# Designing a nanobody against a helix-turn-helix domain-containing protein

The target is a helix-turn-helix domain-containing protein: MEYKDDDYLTTQQVAEKFSIHAQTVYRRRKAMELFPQFKSGIFMNGRRFRYKEIRDFMQFVNTPEYKQELKKRQSVIK

The starting nanobody, numbered sequentially like the target: QVQLQESGGGLVQAGGSLRLSCAASGSITAENPWGWYRQAPGKQREFVAISLTKTPVAAGSVKGRFTISRDNAKNTVYLQMNSLEPEDTAVYYCNVRIGGTRYWGQGTQVTVSA

The two are predicted to dock like this:
Amino acid sequence: MEYKDDDYLTTQQVAEKFSIHAQTVYRRRKAMELFPQFKSGIFMNGRRFRYKEIRDFMQFVNTPEYKQELKKRQSVIK
Amino acid sequence: QVQLQESGGGLVQAGGSLRLSCAASGSITAENPWGWYRQAPGKQREFVAISLTKTPVAAGSVKGRFTISRDNAKNTVYLQMNSLEPEDTAVYYCNVRIGGTRYWGQGTQVTVSA
Repeated sequence: MEYKDDDYLTTQQVAEKFSIHAQTVYRRRKAMELFPQFKSGIFMNGRRFRYKEIRDFMQFVNTPEYKQELKKRQSVIK
Repeated sequence: QVQLQESGGGLVQAGGSLRLSCAASGSITAENPWGWYRQAPGKQREFVAISLTKTPVAAGSVKGRFTISRDNAKNTVYLQMNSLEPEDTAVYYCNVRIGGTRYWGQGTQVTVSA
């Protein structure tokens, strides 16, 4: 399925598009909330995702920078 | 093979701004993460910012002050640095990842005086 930048996807559509389980989509959503530029792509209390943000976030998770930044943000929330 | 050339570094007073450029001499696609690292004297090289296909990400330490942008037509990535502080003093390196291989530029010195 080909999506455009401003398309809004359900959890199931994300899972199908990226060939991941719904549990993984929930983990990705929780991580996205720690990055404001990706959090802005989460709508309806996590029931919809703007394609541009979830596509780029899935790209970001495949970089070593992601794990470093995620760890820092998780450890310094307070 | 890809070669990266940084420019735009220099000496600036605290509170000032600089814009770094990094031009590539080889094939880079929009899907190749392209960004900036920096290394201050006596410290390890640290992540500053990366441009994904359409989304920029900046390290938490520079969030709100530094903005990365990418011009694919010019095969160039930029780092706009605002509200510079003395602790931003470092050599800034451009980096792109292609096929599991990292390519680095030679670095450009940024010095921020009080």

Every structure here, and every gain, loss or tie, is a computational estimate rather than a measurement.

## Thr55Ala and Arg102Tyr

The binder's Thr55, in CDR2, packs against target Gln37, Phe38 and Asp56 and hydrogen-bonds to Asp56. Its Arg102, in CDR3, forms a salt bridge with target Glu65. Would swapping in Thr55Ala and Arg102Tyr be an upgrade?

No, it is a large predicted downgrade, so the starting design remains the parent, the best design so far. Ala55 keeps only the packing on Asp56, and Tyr102 merely grazes target Pro64. Lost packing and a lost charge pair could both contribute.

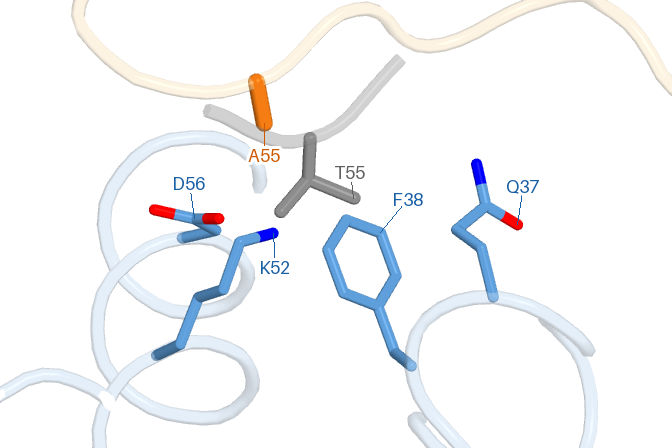
Thr55Ala, with the old side chain in gray, the new one in orange, and target Gln37, Phe38, Lys52 and Asp56 in blue. In every panel, a dashed line is a polar contact in that particular model; the description keeps to bonds found in a majority of the models.

## Pro33Tyr and Leu52Tyr

The binder's Pro33, in CDR1, rests on target Thr63, while its Leu52, in CDR2, lies against target Asp56, Gln59 and Phe60. What happens to binding with Pro33Tyr and Leu52Tyr?

It likely drops sharply, and the parent stays. Tyr33 adds a hydrogen bond to target Glu65, but Tyr52 packs only on Gln59, and binder Glu31 and Thr53 lose their backbone hydrogen bonds to that glutamine. New contacts apparently cannot offset the disturbance around Gln59.

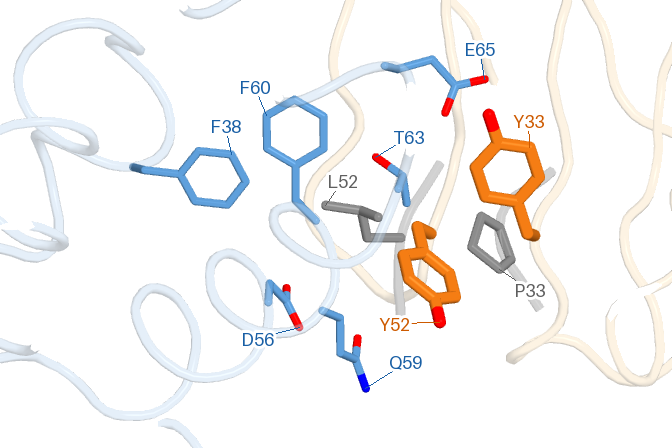
Leu52Tyr and Pro33Tyr near target Asp56, Gln59, Phe60, Thr63 and Glu65.

## Leu52Ser

Does Leu52Ser alone, shrinking the binder side chain that covers target Asp56, Gln59 and Phe60, give the target a stronger partner?

No, a much weaker one is predicted, and it is discarded. The variant cannot be placed reliably on the target. Serine is probably too small and polar to replace leucine against a phenylalanine ring.

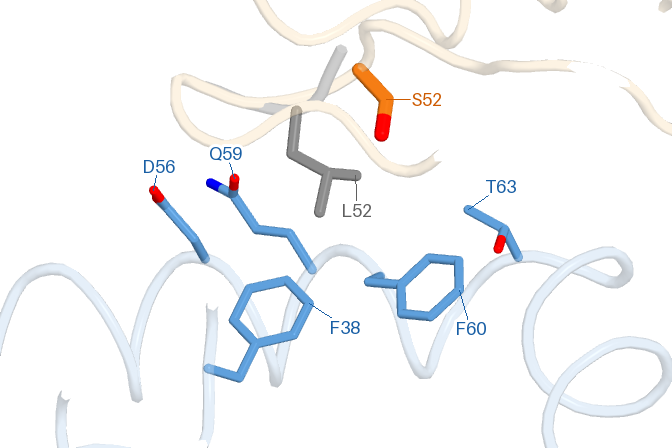
Leu52Ser near target Phe38, Asp56, Gln59 and Phe60.

## Leu52Val and Lys54His

Binder Leu52 sits on target Asp56, Gln59 and Phe60. Binder Lys54, also in CDR2, forms a salt bridge with target Asp5, packs on target Lys52 and makes a backbone hydrogen bond to Asp56. Should we expect Leu52Val with Lys54His to improve the binder?

No, expect a decline, so the parent stands. Val52 holds Gln59 and Phe60 but no longer reaches Asp56, and His54 only brushes the target. Binder Thr53 also loses its backbone bond to Gln59. Either substitution could be loosening the loop's fit.

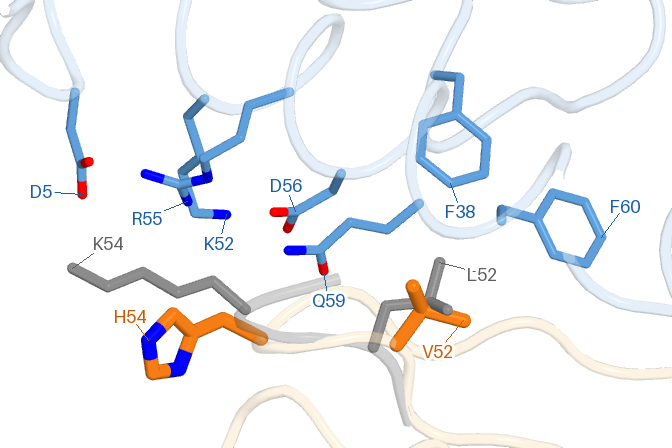
Leu52Val and Lys54His near target Asp5, Lys52, Asp56, Gln59 and Phe60.

## Pro56Trp and Ala59Lys

In the binder's CDR2, Pro56 hydrogen-bonds through its backbone to target Gln37, and Ala59 lightly touches target Glu69 and Arg73. Suppose we try Pro56Trp and Ala59Lys: is that an upgrade?

No, it is a steep downgrade in the prediction, and neither is kept. No trustworthy pose emerges. Both side chains grow considerably, so crowding is plausible, but there are no contacts to confirm it.

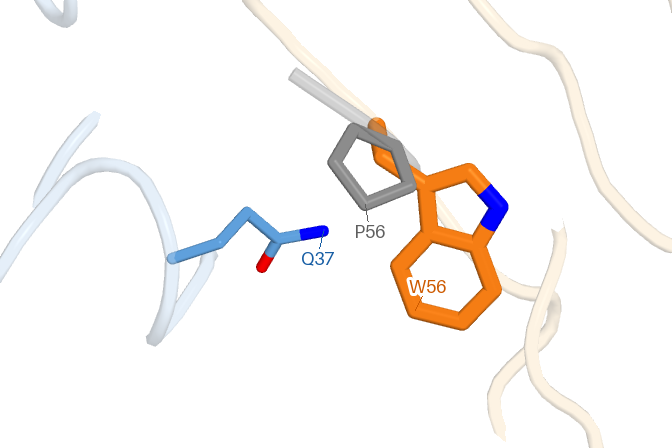
Pro56Trp laid onto the parent's pose, beside target Gln37.

## Lys54Trp and Pro56Leu

Binder Lys54 pairs with target Asp5 and contacts target Lys52 and Asp56, while binder Pro56 bonds to target Gln37. Where does binding go with Lys54Trp and Pro56Leu?

It likely goes down, leaving the parent in place. Both backbone hydrogen bonds survive, and Trp54 packs on target Lys52 and Glu53, but the salt bridge is gone. The ring may be a poor trade on this charged surface, though Leu56 could share the blame.

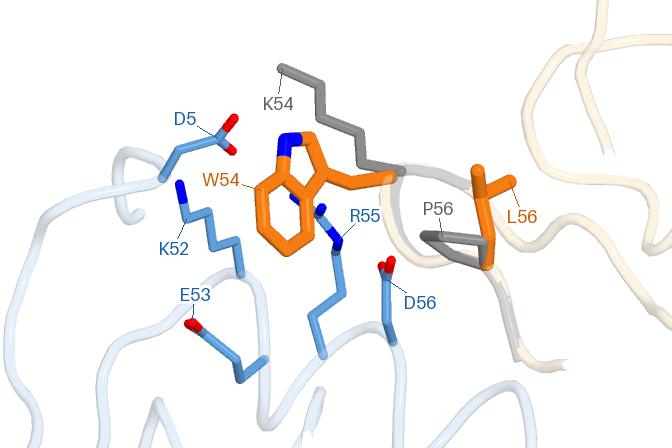
Lys54Trp and Pro56Leu near target Asp5, Lys52, Glu53 and Asp56.

## Leu52Phe

Leu52Phe puts a hydrophobic ring where the binder meets target Asp56, Gln59 and Phe60. Does that make a stronger partner?

No, the modelled partner is far weaker and is dropped. Phe52 keeps leucine's contacts and adds target Thr63, yet binder Glu31 and Thr53 lose their backbone bonds to Gln59, just as in the Tyr52 variant. An aromatic ring seems to push its neighbors out of position.

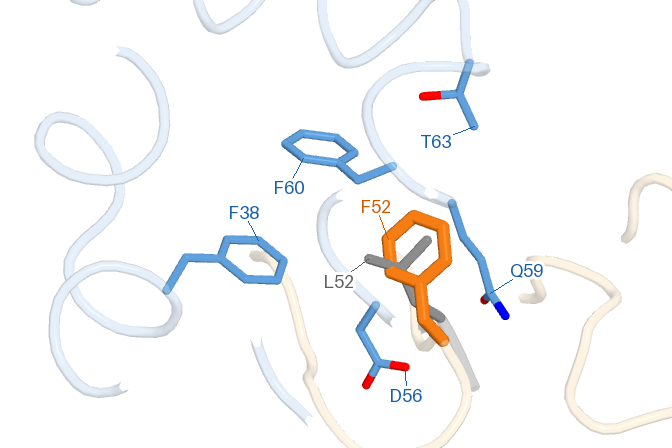
Leu52Phe among target Asp56, Gln59, Phe60 and Thr63.

## Lys54Ser and Thr55Val

Binder Lys54 supplies the salt bridge to target Asp5. Binder Thr55 packs on target Gln37, Phe38 and Asp56, bonding to Asp56 through both backbone and side chain. If we introduce Lys54Ser and Thr55Val, should the binder improve?

Yes, improvement is expected, and this becomes the parent. Ser54 gives up Asp5 but hydrogen-bonds to target Arg55, while Val55 keeps threonine's packing and backbone bond. Serine may relieve repulsion from target Lys52 and Arg55, and valine offers threonine's shape with a greasier surface for Phe38. The trial cannot separate these effects.

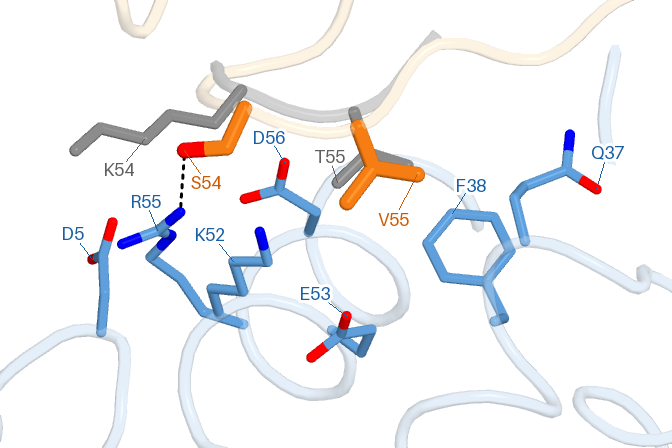
Thr55Val and Lys54Ser near target Asp5, Gln37, Phe38, Arg55 and Asp56.

## Thr53Ile and Ala58Leu

In CDR2, binder Thr53 packs on target Arg55 and bonds to target Gln59 through backbone and side chain. Binder Ala58 makes a backbone bond to target Arg73. Would Thr53Ile and Ala58Leu be an upgrade?

No, the computed result is a downgrade, and the parent is retained. Both positions keep their backbone bonds, but isoleucine has no hydroxyl to offer Gln59, and binder Gly60 loses its backbone bond to target Glu69. Either loss might matter.

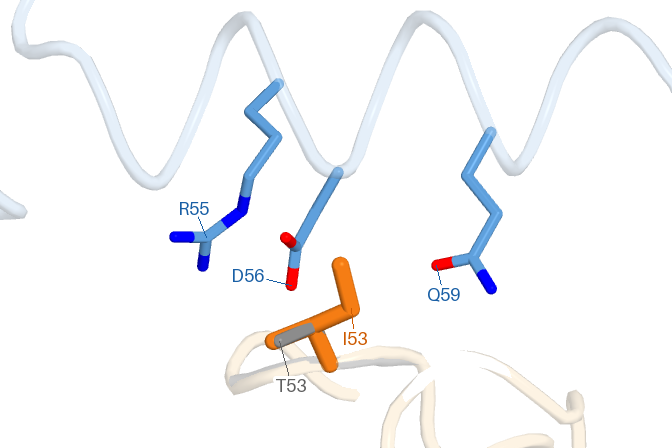
Thr53Ile beside target Arg55, Asp56 and Gln59.

## Arg97Gln and Arg102Lys

In CDR3, binder Arg97 hydrogen-bonds to the backbone of target Asn62, and binder Arg102 pairs with target Glu65. What happens to binding with Arg97Gln and Arg102Lys?

It likely rises, and both substitutions are carried forward. Gln97 keeps the Asn62 bond and adds packing on target Thr63, while Lys102 keeps the salt bridge and adds target Pro64. The smaller side chains may fit more snugly here, enough to outweigh lost backbone bonds to target Glu69 and Arg73.

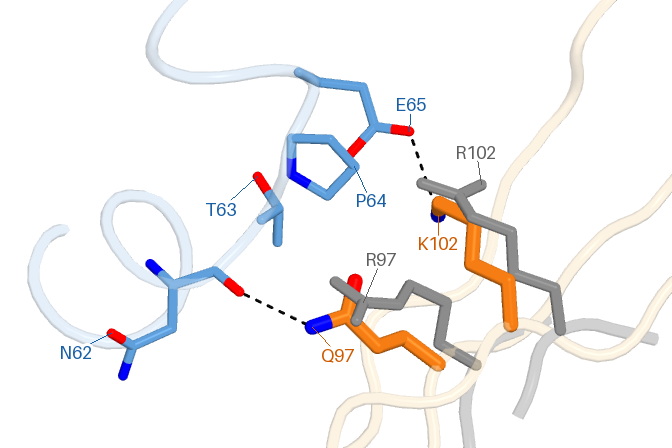
Arg97Gln and Arg102Lys beside target Asn62, Thr63, Pro64 and Glu65.

## Pro56Thr

Binder Pro56 contributes a backbone hydrogen bond to target Gln37. Does Pro56Thr give the target a stronger partner than the parent?

Yes, a stronger one is predicted, and it takes over as parent. Thr56 makes the same bond, and the gains appear elsewhere: binder Ile50 packs on target Phe60, and binder Val57 on target Phe35. Removing proline's ring may let the loop settle, though the losing variants with Leu56 and Trp56 suggest that removal is no guarantee.

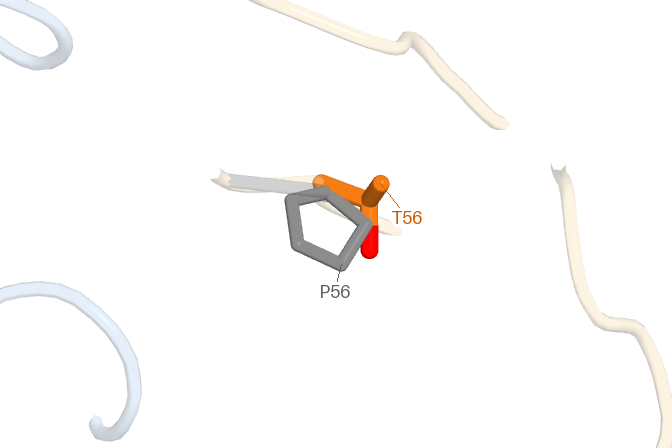
Pro56Thr, with no target residue close enough to be drawn.

## Ser54Glu

Binder Ser54 packs on target Lys52 and hydrogen-bonds to target Arg55 and Asp56. Should we expect Ser54Glu to help?

No, expect a steep decline, so serine stays. The prediction finds no convincing binding arrangement. Although Lys52 and Arg55 might seem to invite an acid, target Asp5 and Asp56 are also nearby, and repulsion or extra length may spoil the fit.

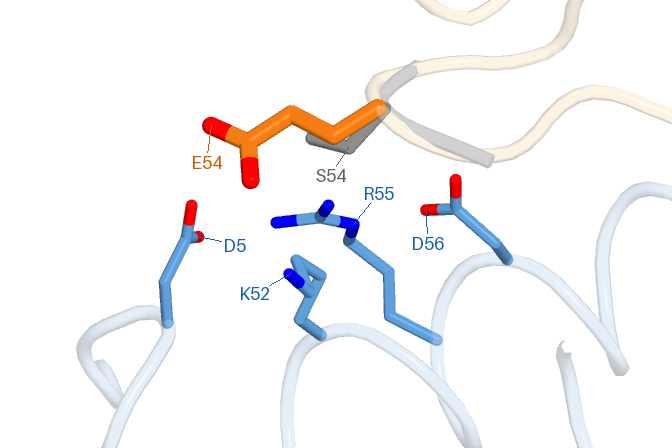
Ser54Glu laid onto the parent's pose, near target Asp5, Lys52, Arg55 and Asp56.

## Leu52Tyr and Ser54Asp

In this parent, binder Leu52 touches target Phe38 as well as Asp56, Gln59 and Phe60, and binder Ser54 bonds to target Arg55 and Asp56. Are Leu52Tyr and Ser54Asp an upgrade?

No, they are a major predicted downgrade and are set aside. With no dependable pose, we can only note that the pair combines two earlier suspects, a ring at 52 and an acid at 54.

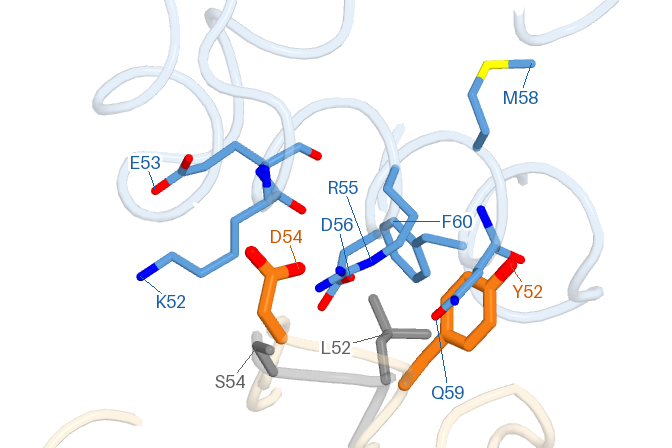
Leu52Tyr and Ser54Asp laid onto the parent's pose, near target Arg55, Asp56, Gln59 and Phe60.

## Leu52Met and Val55Lys

Binder Leu52 and Val55 both pack on target Phe38 and Asp56. How does binding respond to Leu52Met and Val55Lys?

It likely falls a long way, and the parent holds. The variant's placement is too uncertain to interpret. Methionine lacks leucine's branching and lysine would bring a charge close to Phe38, but neither is tested alone.

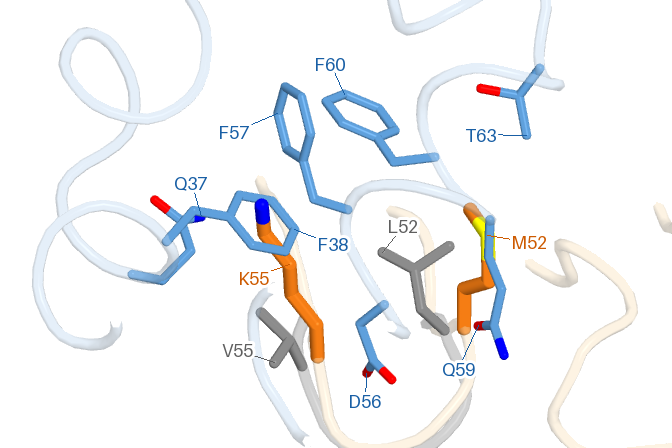
Leu52Met and Val55Lys laid onto the parent's pose, near target Gln37, Phe38, Asp56 and Phe60.

## Thr53Ile and Lys102Arg

Binder Thr53 packs on target Arg55 and hydrogen-bonds to target Asp56 and Gln59, while binder Lys102 contacts target Pro64 and Glu65. Do Thr53Ile and Lys102Arg make a stronger partner?

No, a weaker one by the prediction, so neither is adopted. Arg102 matches lysine's contacts, but Ile53 trades the side-chain bond to Gln59 for packing, and binder Ile50 and Gln97 lose packing of their own. Both Ile53 variants decline, which suggests, without proving, that the hydroxyl matters.

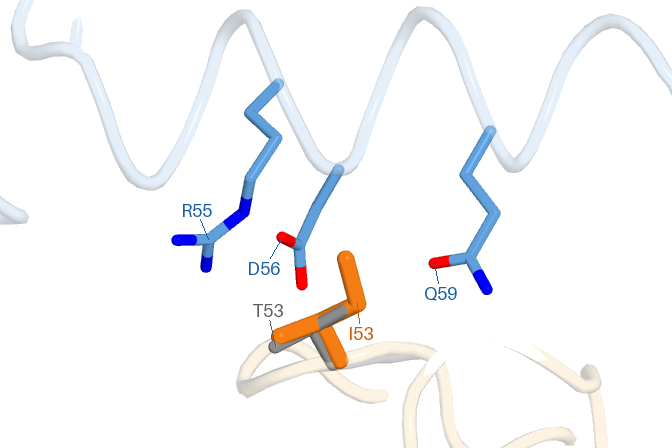
Thr53Ile next to target Arg55, Asp56 and Gln59.

## Leu52Lys and Ser54Asp

Binder Leu52 covers target Phe38 and Phe60, and binder Ser54 bonds to target Arg55 and Asp56. Should Leu52Lys with Ser54Asp improve the binder?

No, a large decline is expected, and the parent is unchanged. No credible complex is found. Burying lysine against the phenylalanines is probably costly, and aspartate may be repelled by Asp56.

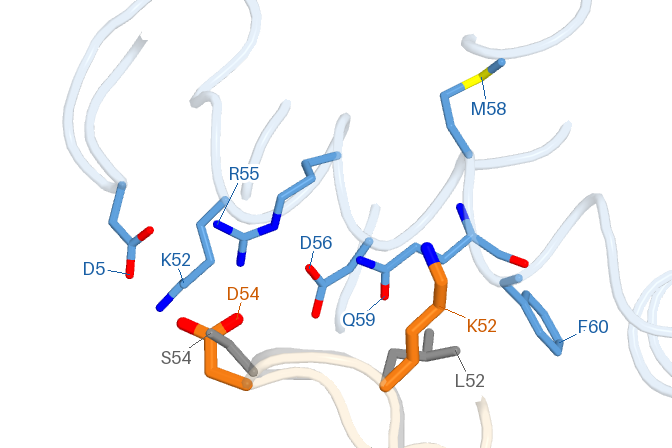
Leu52Lys and Ser54Asp laid onto the parent's pose, near target Asp5, Arg55, Asp56 and Phe60.

## Glu31Ile and Leu52Asp

Binder Glu31, in CDR1, now only skims target Gln59, while binder Leu52 packs on target Phe38, Asp56, Gln59 and Phe60. Would Glu31Ile and Leu52Asp be an upgrade?

No, the computed downgrade is severe, and the pair is rejected. The binding pose is unresolved. Aspartate between aromatic rings and another acid is the likelier culprit, although Ile31 cannot be cleared.

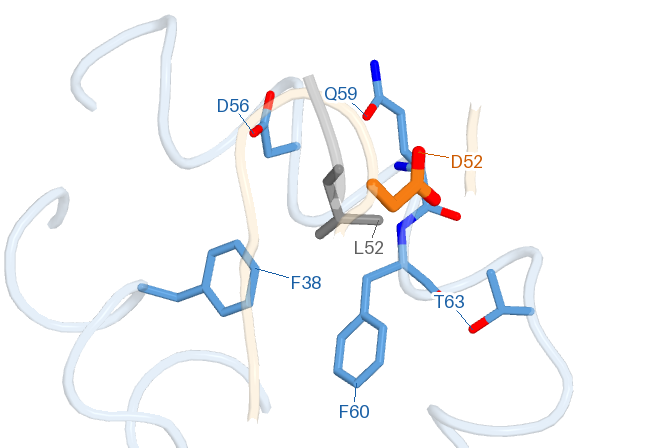
Leu52Asp laid onto the parent's pose, among target Phe38, Asp56, Gln59 and Phe60.

## What this target wants from a binder

The best design carries Lys54Ser, Thr55Val, Pro56Thr, Arg97Gln and Arg102Lys. It is predicted to bind far better than the start, with a confidently modelled interface.

Its sequence is: QVQLQESGGGLVQAGGSLRLSCAASGSITAENPWGWYRQAPGKQREFVAISLTSVTVAAGSVKGRFTISRDNAKNTVYLQMNSLEPEDTAVYYCNVQIGGTKYWGQGTQVTVSA

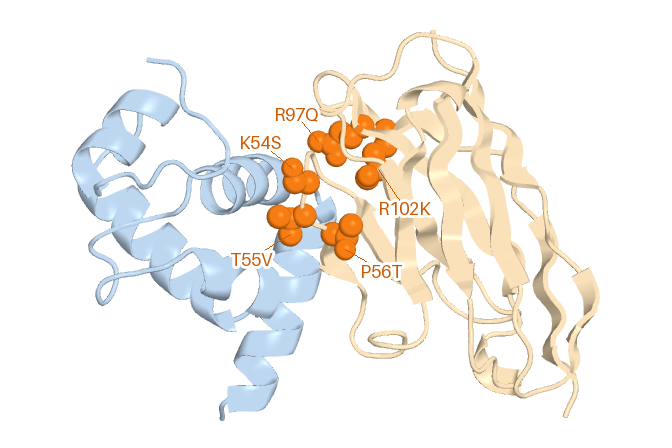
The whole final complex, with the target in pale blue, the binder in pale orange and the substituted side chains as orange spheres.

The predictions favor an interface centered on CDR2. Binder Ile50, Leu52, Val55 and Val57 supply aliphatic packing across target Phe35, Phe38 and Phe60, and every variant that replaces Leu52 fares worse. Small hydroxyl-bearing residues are favored around them: Thr53 for target Gln59, Ser54 for target Arg55, and Thr at 56. The backbone of this stretch bonds to target Gln37, Asp56 and Gln59.

In CDR3, the predictions favor Gln97 against target Asn62 and Thr63, together with Lys102 against target Pro64 and Glu65. The binder's framework Tyr37 and Phe47 also meet Glu65, and its Pro33 rests on Thr63.

The clearest things to avoid are a ring or a small polar residue at binder position 52 and an acid at 54. Paired substitutions also caution against charge at 52 or 55, bulk at 54 or 56, and losing the hydroxyl at 53 or the positive charge at 102.